Student: The target is an SMI1/KNR4 family protein from Bacillaceae.

Target sequence: MSFNEIEEKLKDFEIEIFSEKDHVKEEIEEIEKKYKIKLPDDYKQFLLKYGASMICDDDVFYKSLEQDTWSEDEFQVVEFFYGLEETELDLDIQDKIDSYSERFPEGIIPIASSPFGNEICLQAKGDNIGKIYFWDHEYRKSEGDFFLVANTFTDFIKSLVKKL

Starting binder: MSLAEEIDYAKEEMEYYVKELREVKSELFAVEASSSDDSDAIAERKRLKQESKELFKEIKDLFREKKALKAELAAQ

A model of the two together, with the target as the first chain:
């Protein structure tokens, strides 16, 4: 089961979870209905257990399948994973979906923040459900471009490494 | 202040800085909606990017402080 692979990988890191309440799968099903999307099982399980969190280790980065030349930081980082709970921390996934609804293609949703206002996104509709993209907001007047990071959420999490 | 209270305080400080980082990012979006030919806007974008990087480091420093306090409490 791929969620077991996610949890095994996450043992490499120290994670702060900001969520204060337990969530149930029915909450995700309501989100899928509301936005007419389908979330992959591995991400749904991550969202329930680790939503609204950060990896606290220094120098943790992921390697994108397409993004290998983004240059203003030497590292590609995940800042905060979004969650199911409305908080003043601005980490509620529904608020983020709404915020980007006019900027993102249909069926692409933000799932985590990246430095400098960039987003890590998941394809939740169509033929490529589960693919992970990096959105670079700095391309002027184009709303940024999407770059393939990983083919699944599990592969994305497994790509995380610490640089010593 | 007890170790348990210090741990709670560190958690509250982390959450305060997470909120500040989100606000800095919102400010960055607002500045980037303006003309890129404006030298003041370019300088402000650079300043905000540096501030966001420093805030993220502060959050991680607070996490390490909280972890050290938890270890001290567990040793009592």
């Amino acid at each position: 089961m791929s969620f077991n692979e996610i949890e095994e990988k996450l043992k490499d890191f120290e994670i702060e979870i900001f969520s204060e309440k337990d969530h149930v799968k029915e909450e995700i099903e309501e989100i899928e209905k509301k936005y007419k999307i389908k979330l992959p099982d591995d991400y749904k399980q991550f969202l329930l257990k680790y939503g609204a969190s950060m990896i606290c280790d220094d120098d943790v980065f992921y390697k994108s399948l397409e993004q290998d030349t983004w240059s203003e930081d030497e590292f590609q980082v995940v800042e905060f994973f979004y969650g199911l709970e409305e908080t003043e921390l601005d980490l509620d996934i529904q608020d983020k979906i709404d915020s980007y609804s006019e900027r993102f293609p249909e069926g692409i949703i933000p799932i985590a923040s990246s430095p400098f206002g960039n987003e890590i996104c998941l394809q939740a509709k169509g033929d490529n459900i589960g693919k992970i993209y990096f959105w670079d907001h700095e391309y002027r007047k184009s709303e940024g471009d999407f770059f393939l990071v990983a083919n699944t959420f599990t592969d994305f999490i497994k790509s995380l490494v610490k640089k010593l | 202040m007890s170790l348990a209270e210090e741990i709670d305080y560190a958690k509250e400080e982390m959450e305060y800085y997470v909120k500040e980082l989100r606000e800095v990012k919102s400010e960055l979006f607002a500045v980037e909606a303006s003309s890129s030919d404006d030298s003041d806007a370019i300088a402000e974008r650079k300043r905000l990017k540096q501030e966001s990087k420093e805030l993220f480091k502060e959050i991680k420093d607070l996490f390490r402080e909280k972890k050290a306090l938890k270890a001290e409490l567990a040793a009592q």

Tutor: Every structure here is predicted, and every effect comes from comparing computed interfaces rather than from measurement.

Student: What does L21N do in the binder's first helix?

Tutor: Computed binding goes down. Leucine rests against the target's F80, whereas asparagine only grazes nearby E79. Losing a nonpolar partner for that aromatic ring is the likely cost, so leucine stays.

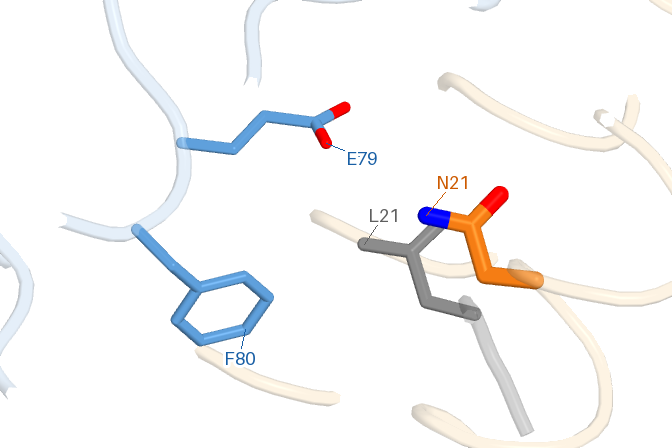
L21N near E79 and F80, with the old side chain gray, the new one orange and target residues blue. The close-ups each come from a single predicted structure, whose polar contacts are dashed; the text follows the consensus of the predictions, so the two can differ.

Student: And R64K, in the second helix?

Tutor: It is predicted to be helpful and is carried forward. Both side chains form a salt bridge with the target's D58, so the local contacts don't explain the gain. Elsewhere, binder F29 picks up target Y100.

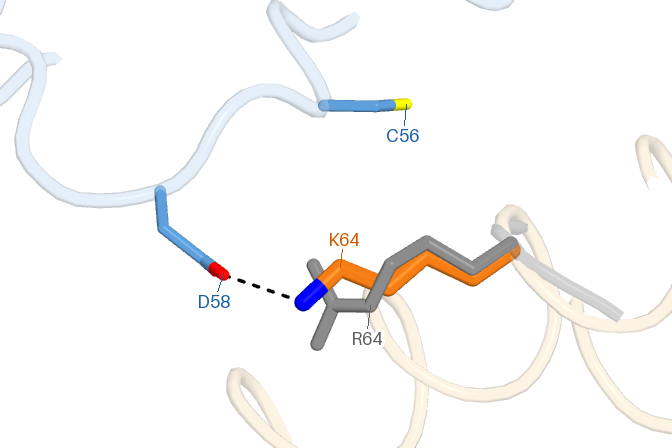
R64K beside target C56 and D58.

Student: What about L21F?

Tutor: This candidate underperforms the best design so far in silico. Phenylalanine still meets the target's F80, but the binder shifts and its first helix loses contact with target E16 and L89. The ring may be too bulky here.

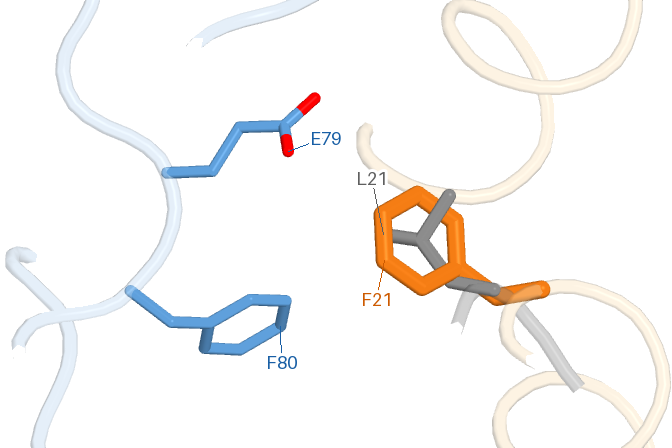
L21F with target E79 and F80.

Student: How does R22N/K25L fare in the first helix?

Tutor: It is predicted to bind worse. Binder R22 and K25 form salt bridges with target D90 and E79, respectively, plus nearby hydrogen bonds. Asparagine hardly reaches D90, and leucine lies against target F116 and G117. Either mutation could be responsible.

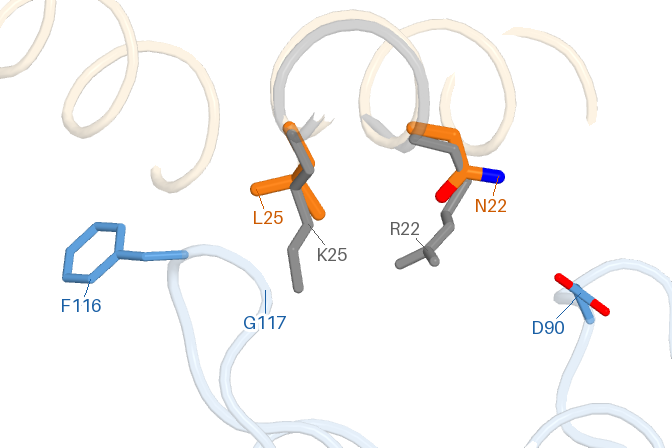
R22N/K25L near target D90, F116 and G117, with the old binder laid onto the new pose.

Student: What happens with F63Y, in the second helix?

Tutor: Computed binding goes up, making this the best design so far. Tyrosine keeps the ring's contacts with target E14, E16 and C56 and adds a hydrogen bond to E14. Its hydroxyl probably suits this acidic edge.

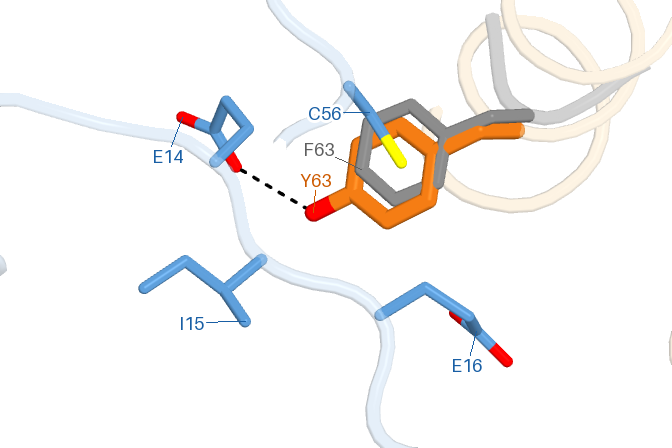
F63Y among target E14, I15, E16 and C56.

Student: And K25D?

Tutor: That is expected to hurt. Aspartate touches target F116 and hydrogen-bonds to the G117 backbone, but the salt bridge to target E79 gives way to neighbouring negative charges. In this candidate, the new contacts apparently fail to compensate.

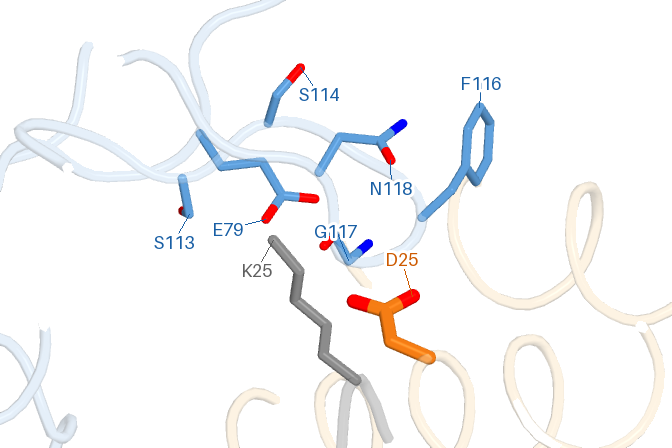
K25D near target E79, F116 and G117.

Student: What about K25D/L62T/Y63W?

Tutor: The combination is predicted to be harmful. Aspartate again faces the target's E79, while binder position 62 has no lasting contact before or after. Tryptophan reaches target M54 and hydrogen-bonds to E16 instead of E14. Their separate effects are unclear.

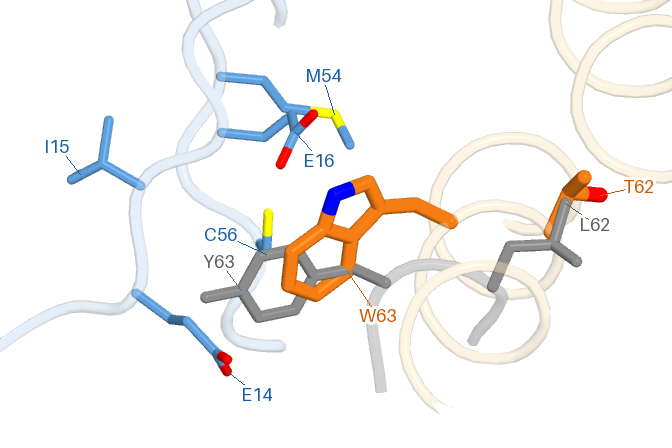
Y63W and L62T with target E14, E16, M54 and C56.

Student: What does E32F do, late in the first helix?

Tutor: Computed binding drops sharply. Glutamate's hydrogen bond to target H137 disappears, and the binder shifts, with the new ring against target F61. That rearrangement may matter more than the lost bond itself.

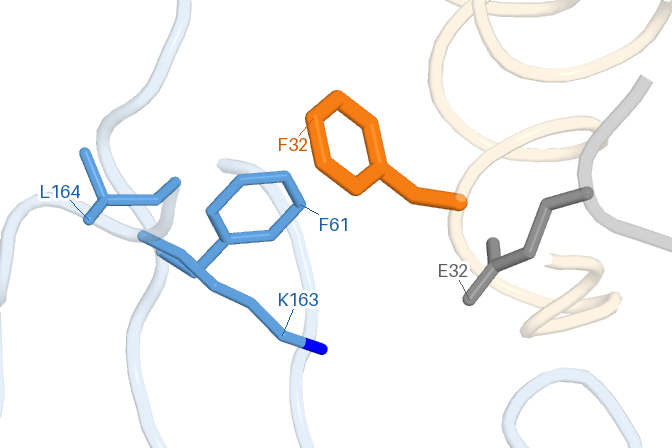
E32F near target F61, K163 and L164, with the old binder overlaid on the new pose.

Student: And E15D, earlier in that helix?

Tutor: It is predicted to bind far worse. The shorter acid leaves target L89 and sits near negatively charged E88 instead of E20. Binder V18 and R22 also lose contact with target F18 and F80, respectively, suggesting a less well seated helix.

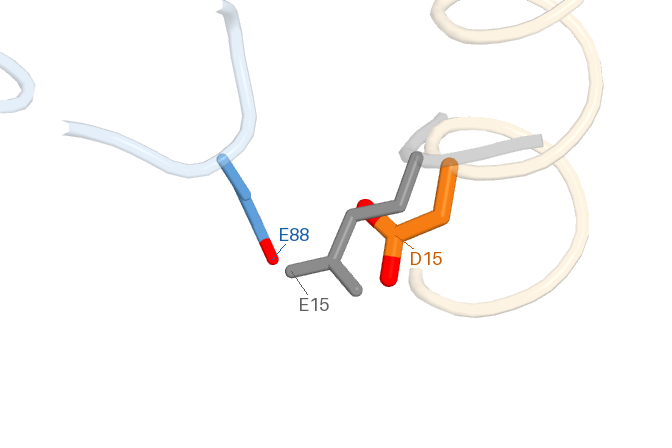
E15D beside target E88, with the old binder overlaid on the new pose.

Student: How does L21K do?

Tutor: It underperforms badly in silico. Lysine gains a salt bridge to target E79 but gives up leucine's contact with F80. A charge pair seems a poor substitute for that hydrophobic fit.

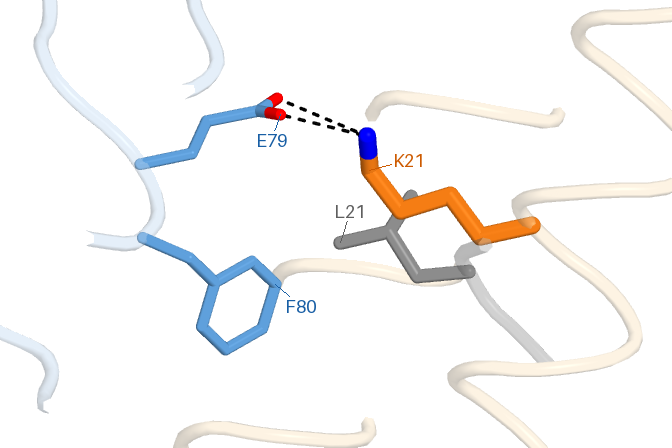
L21K with target E79 and F80.

Student: What about E15D/K25D together?

Tutor: The pair is predicted to bind better, and both are kept, although each hurts alone in the same design. Binder D15 now retains target L89. Binder D25, still near target E79, leans on F116 and hydrogen-bonds to its backbone, while binder F29 gains target R103. Perhaps the pair allows a seating that neither supports alone, though the contacts don't fully explain the reversal.

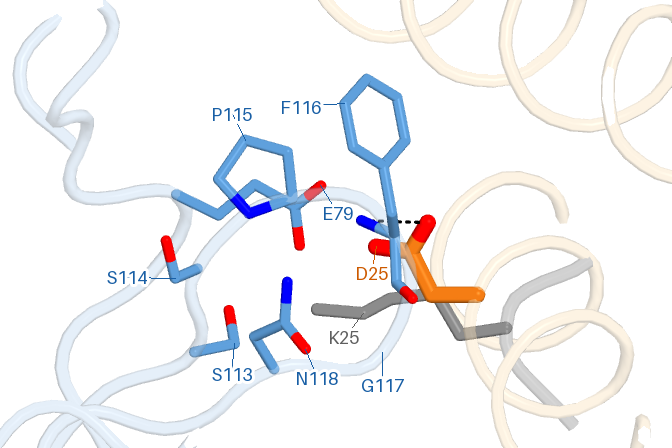
K25D beside target E79 and the stretch from S113 to N118.

Student: And F29V, in the first helix?

Tutor: Computed binding is about level, so it isn't adopted. Phenylalanine touches target Y100, R103, W135 and H137; valine keeps H137 and adds G117. The large ring appears dispensable.

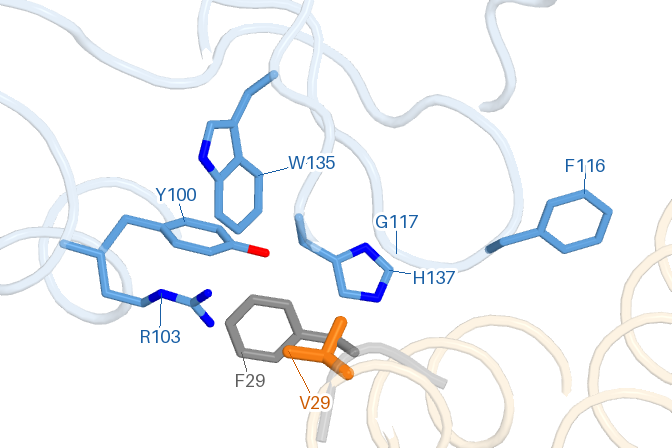
F29V among target Y100, R103, G117, W135 and H137.

Student: What about L28A next door?

Tutor: It is expected to hurt a great deal. Alanine still touches target F116, but offers the ring much less nonpolar surface. That may loosen the helix, since distant contacts with target E20, E16 and L89 also vanish.

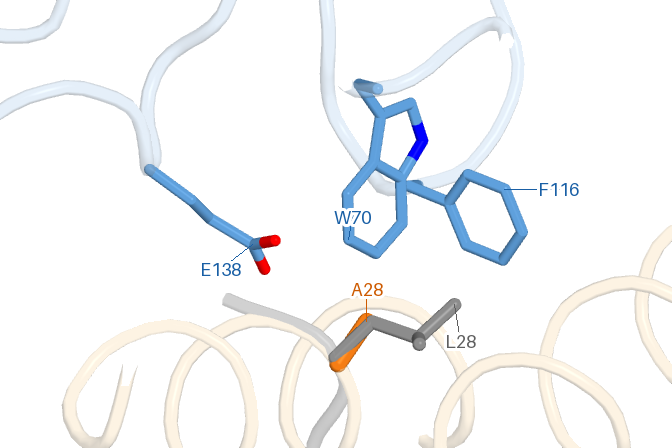
L28A near target W70, F116 and E138, with the old binder overlaid on the new pose.

Student: How does K49Y fare in the second helix?

Tutor: It is predicted to be harmless, but no better, so lysine stays. Tyrosine keeps target F116, adds W70 and hydrogen-bonds to E138. Meanwhile binder D25 loses target F116 and binder F29 loses target H137, possibly cancelling the gains.

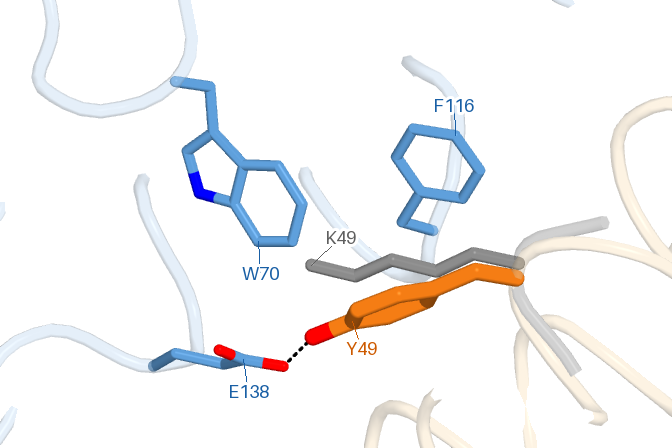
K49Y with target W70, F116 and E138.

Student: And K60R, further along?

Tutor: Computed binding falls steeply. Lysine lies along target M54 and C56 and hydrogen-bonds to the D57 backbone. Arginine keeps C56 but trades the others for a salt bridge with D58. With charge unchanged, shape is the likely problem.

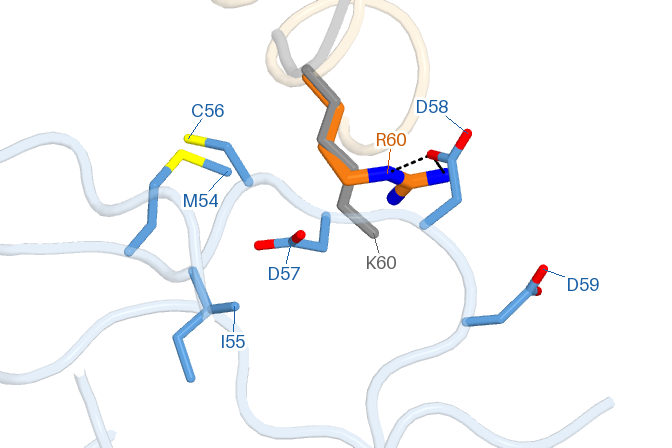
K60R beside target residues M54 through D59.

Student: What does L28I/F29V/E32F do?

Tutor: It outperforms the best design so far in silico and replaces it. Isoleucine keeps target F116, and valine again exchanges the ring's broad contacts for target G117 and H137. Position 32 swaps a backbone hydrogen bond with target S142 for contact with H137 and E138. F29V alone changed little and E32F was very harmful in an earlier design, so context seems important, and no single mutation earns the credit.

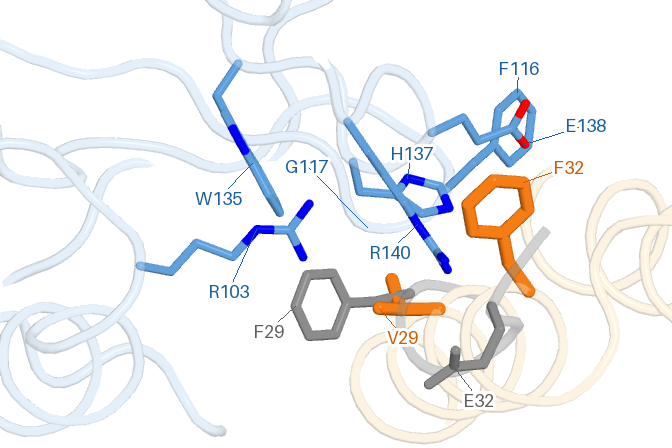
F29V and E32F near target G117, H137 and E138.

Student: What about K19R, in the first helix?

Tutor: Predicted binding hardly moves, and lysine is retained. Arginine settles against target E88 and L89, which lysine only brushes, but closer contact with this loop apparently adds little.

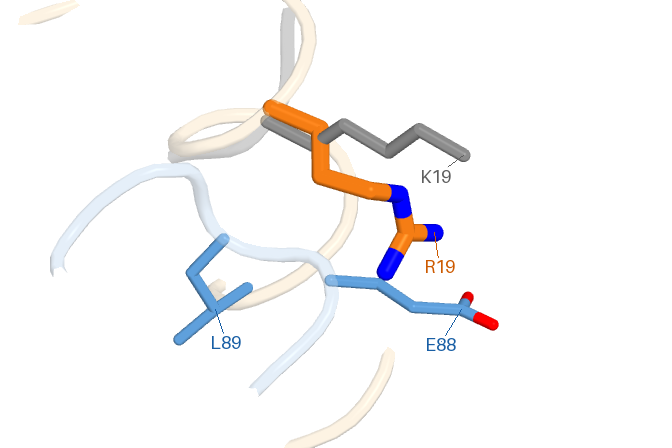
K19R beside target E88 and L89.

Student: And K19R/L21N/A33D?

Tutor: This candidate is roughly tied in silico and isn't adopted. Arginine again meets target E88 and L89, while asparagine only skims E79 and F80. Aspartate forms salt bridges with target R103 and R140, where alanine scarcely reached R140. Those bridges may offset the loss of leucine, but A33D is never seen alone.

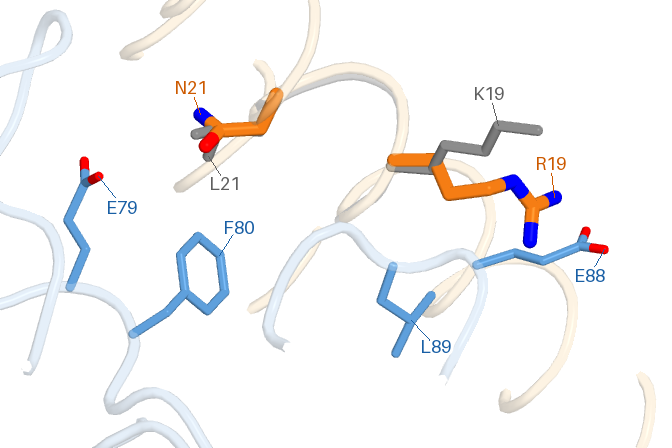
K19R and L21N with target E79, F80, E88 and L89.

Student: Which design comes out best overall?

Tutor: The one carrying E15D/K25D/L28I/F29V/E32F/F63Y/R64K. It is predicted to bind far better than the start, with a confidently modelled interface.

Final binder: MSLAEEIDYAKEEMDYYVKELREVDSEIVAVFASSSDDSDAIAERKRLKQESKELFKEIKDLYKEKKALKAELAAQ

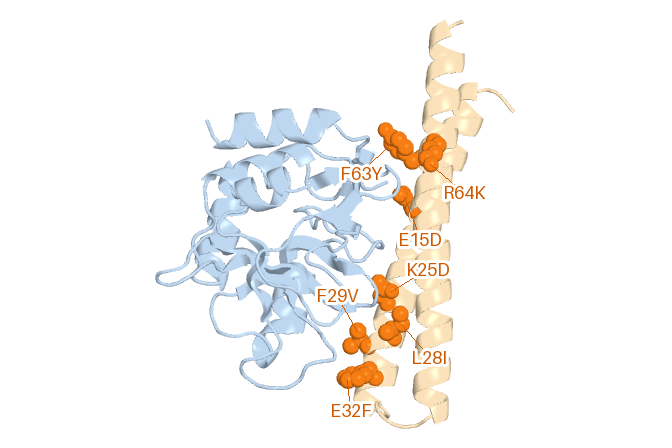
The final complex, with the target pale blue, the binder pale orange and side chains that differ from the start as orange spheres.

Student: So what does this target want from a binder?

Tutor: The predictions favor a nonpolar core along both helices. Binder V18 and L21 cover target F80, binder I28 meets target F116, and binder F56 and I59 cover target M54. Medium aliphatic side chains suit positions 21 and 28, and V29 with F32 is favored beside target H137 when accompanied by I28.

Around that core, they favor polar partners for the target's acids: tyrosine at 63 for E14 and lysine at 64 for D58. Binder K11, R22, K66 and K67 keep salt bridges with target E20, D90, E16 and E14, respectively.

They disfavor lysine, phenylalanine or an uncompensated asparagine at 21, alanine at 28, arginine at 60, and R22N/K25L. Aspartates at 15 and 25 are favored only together, so mutations along this helix are best judged in combination.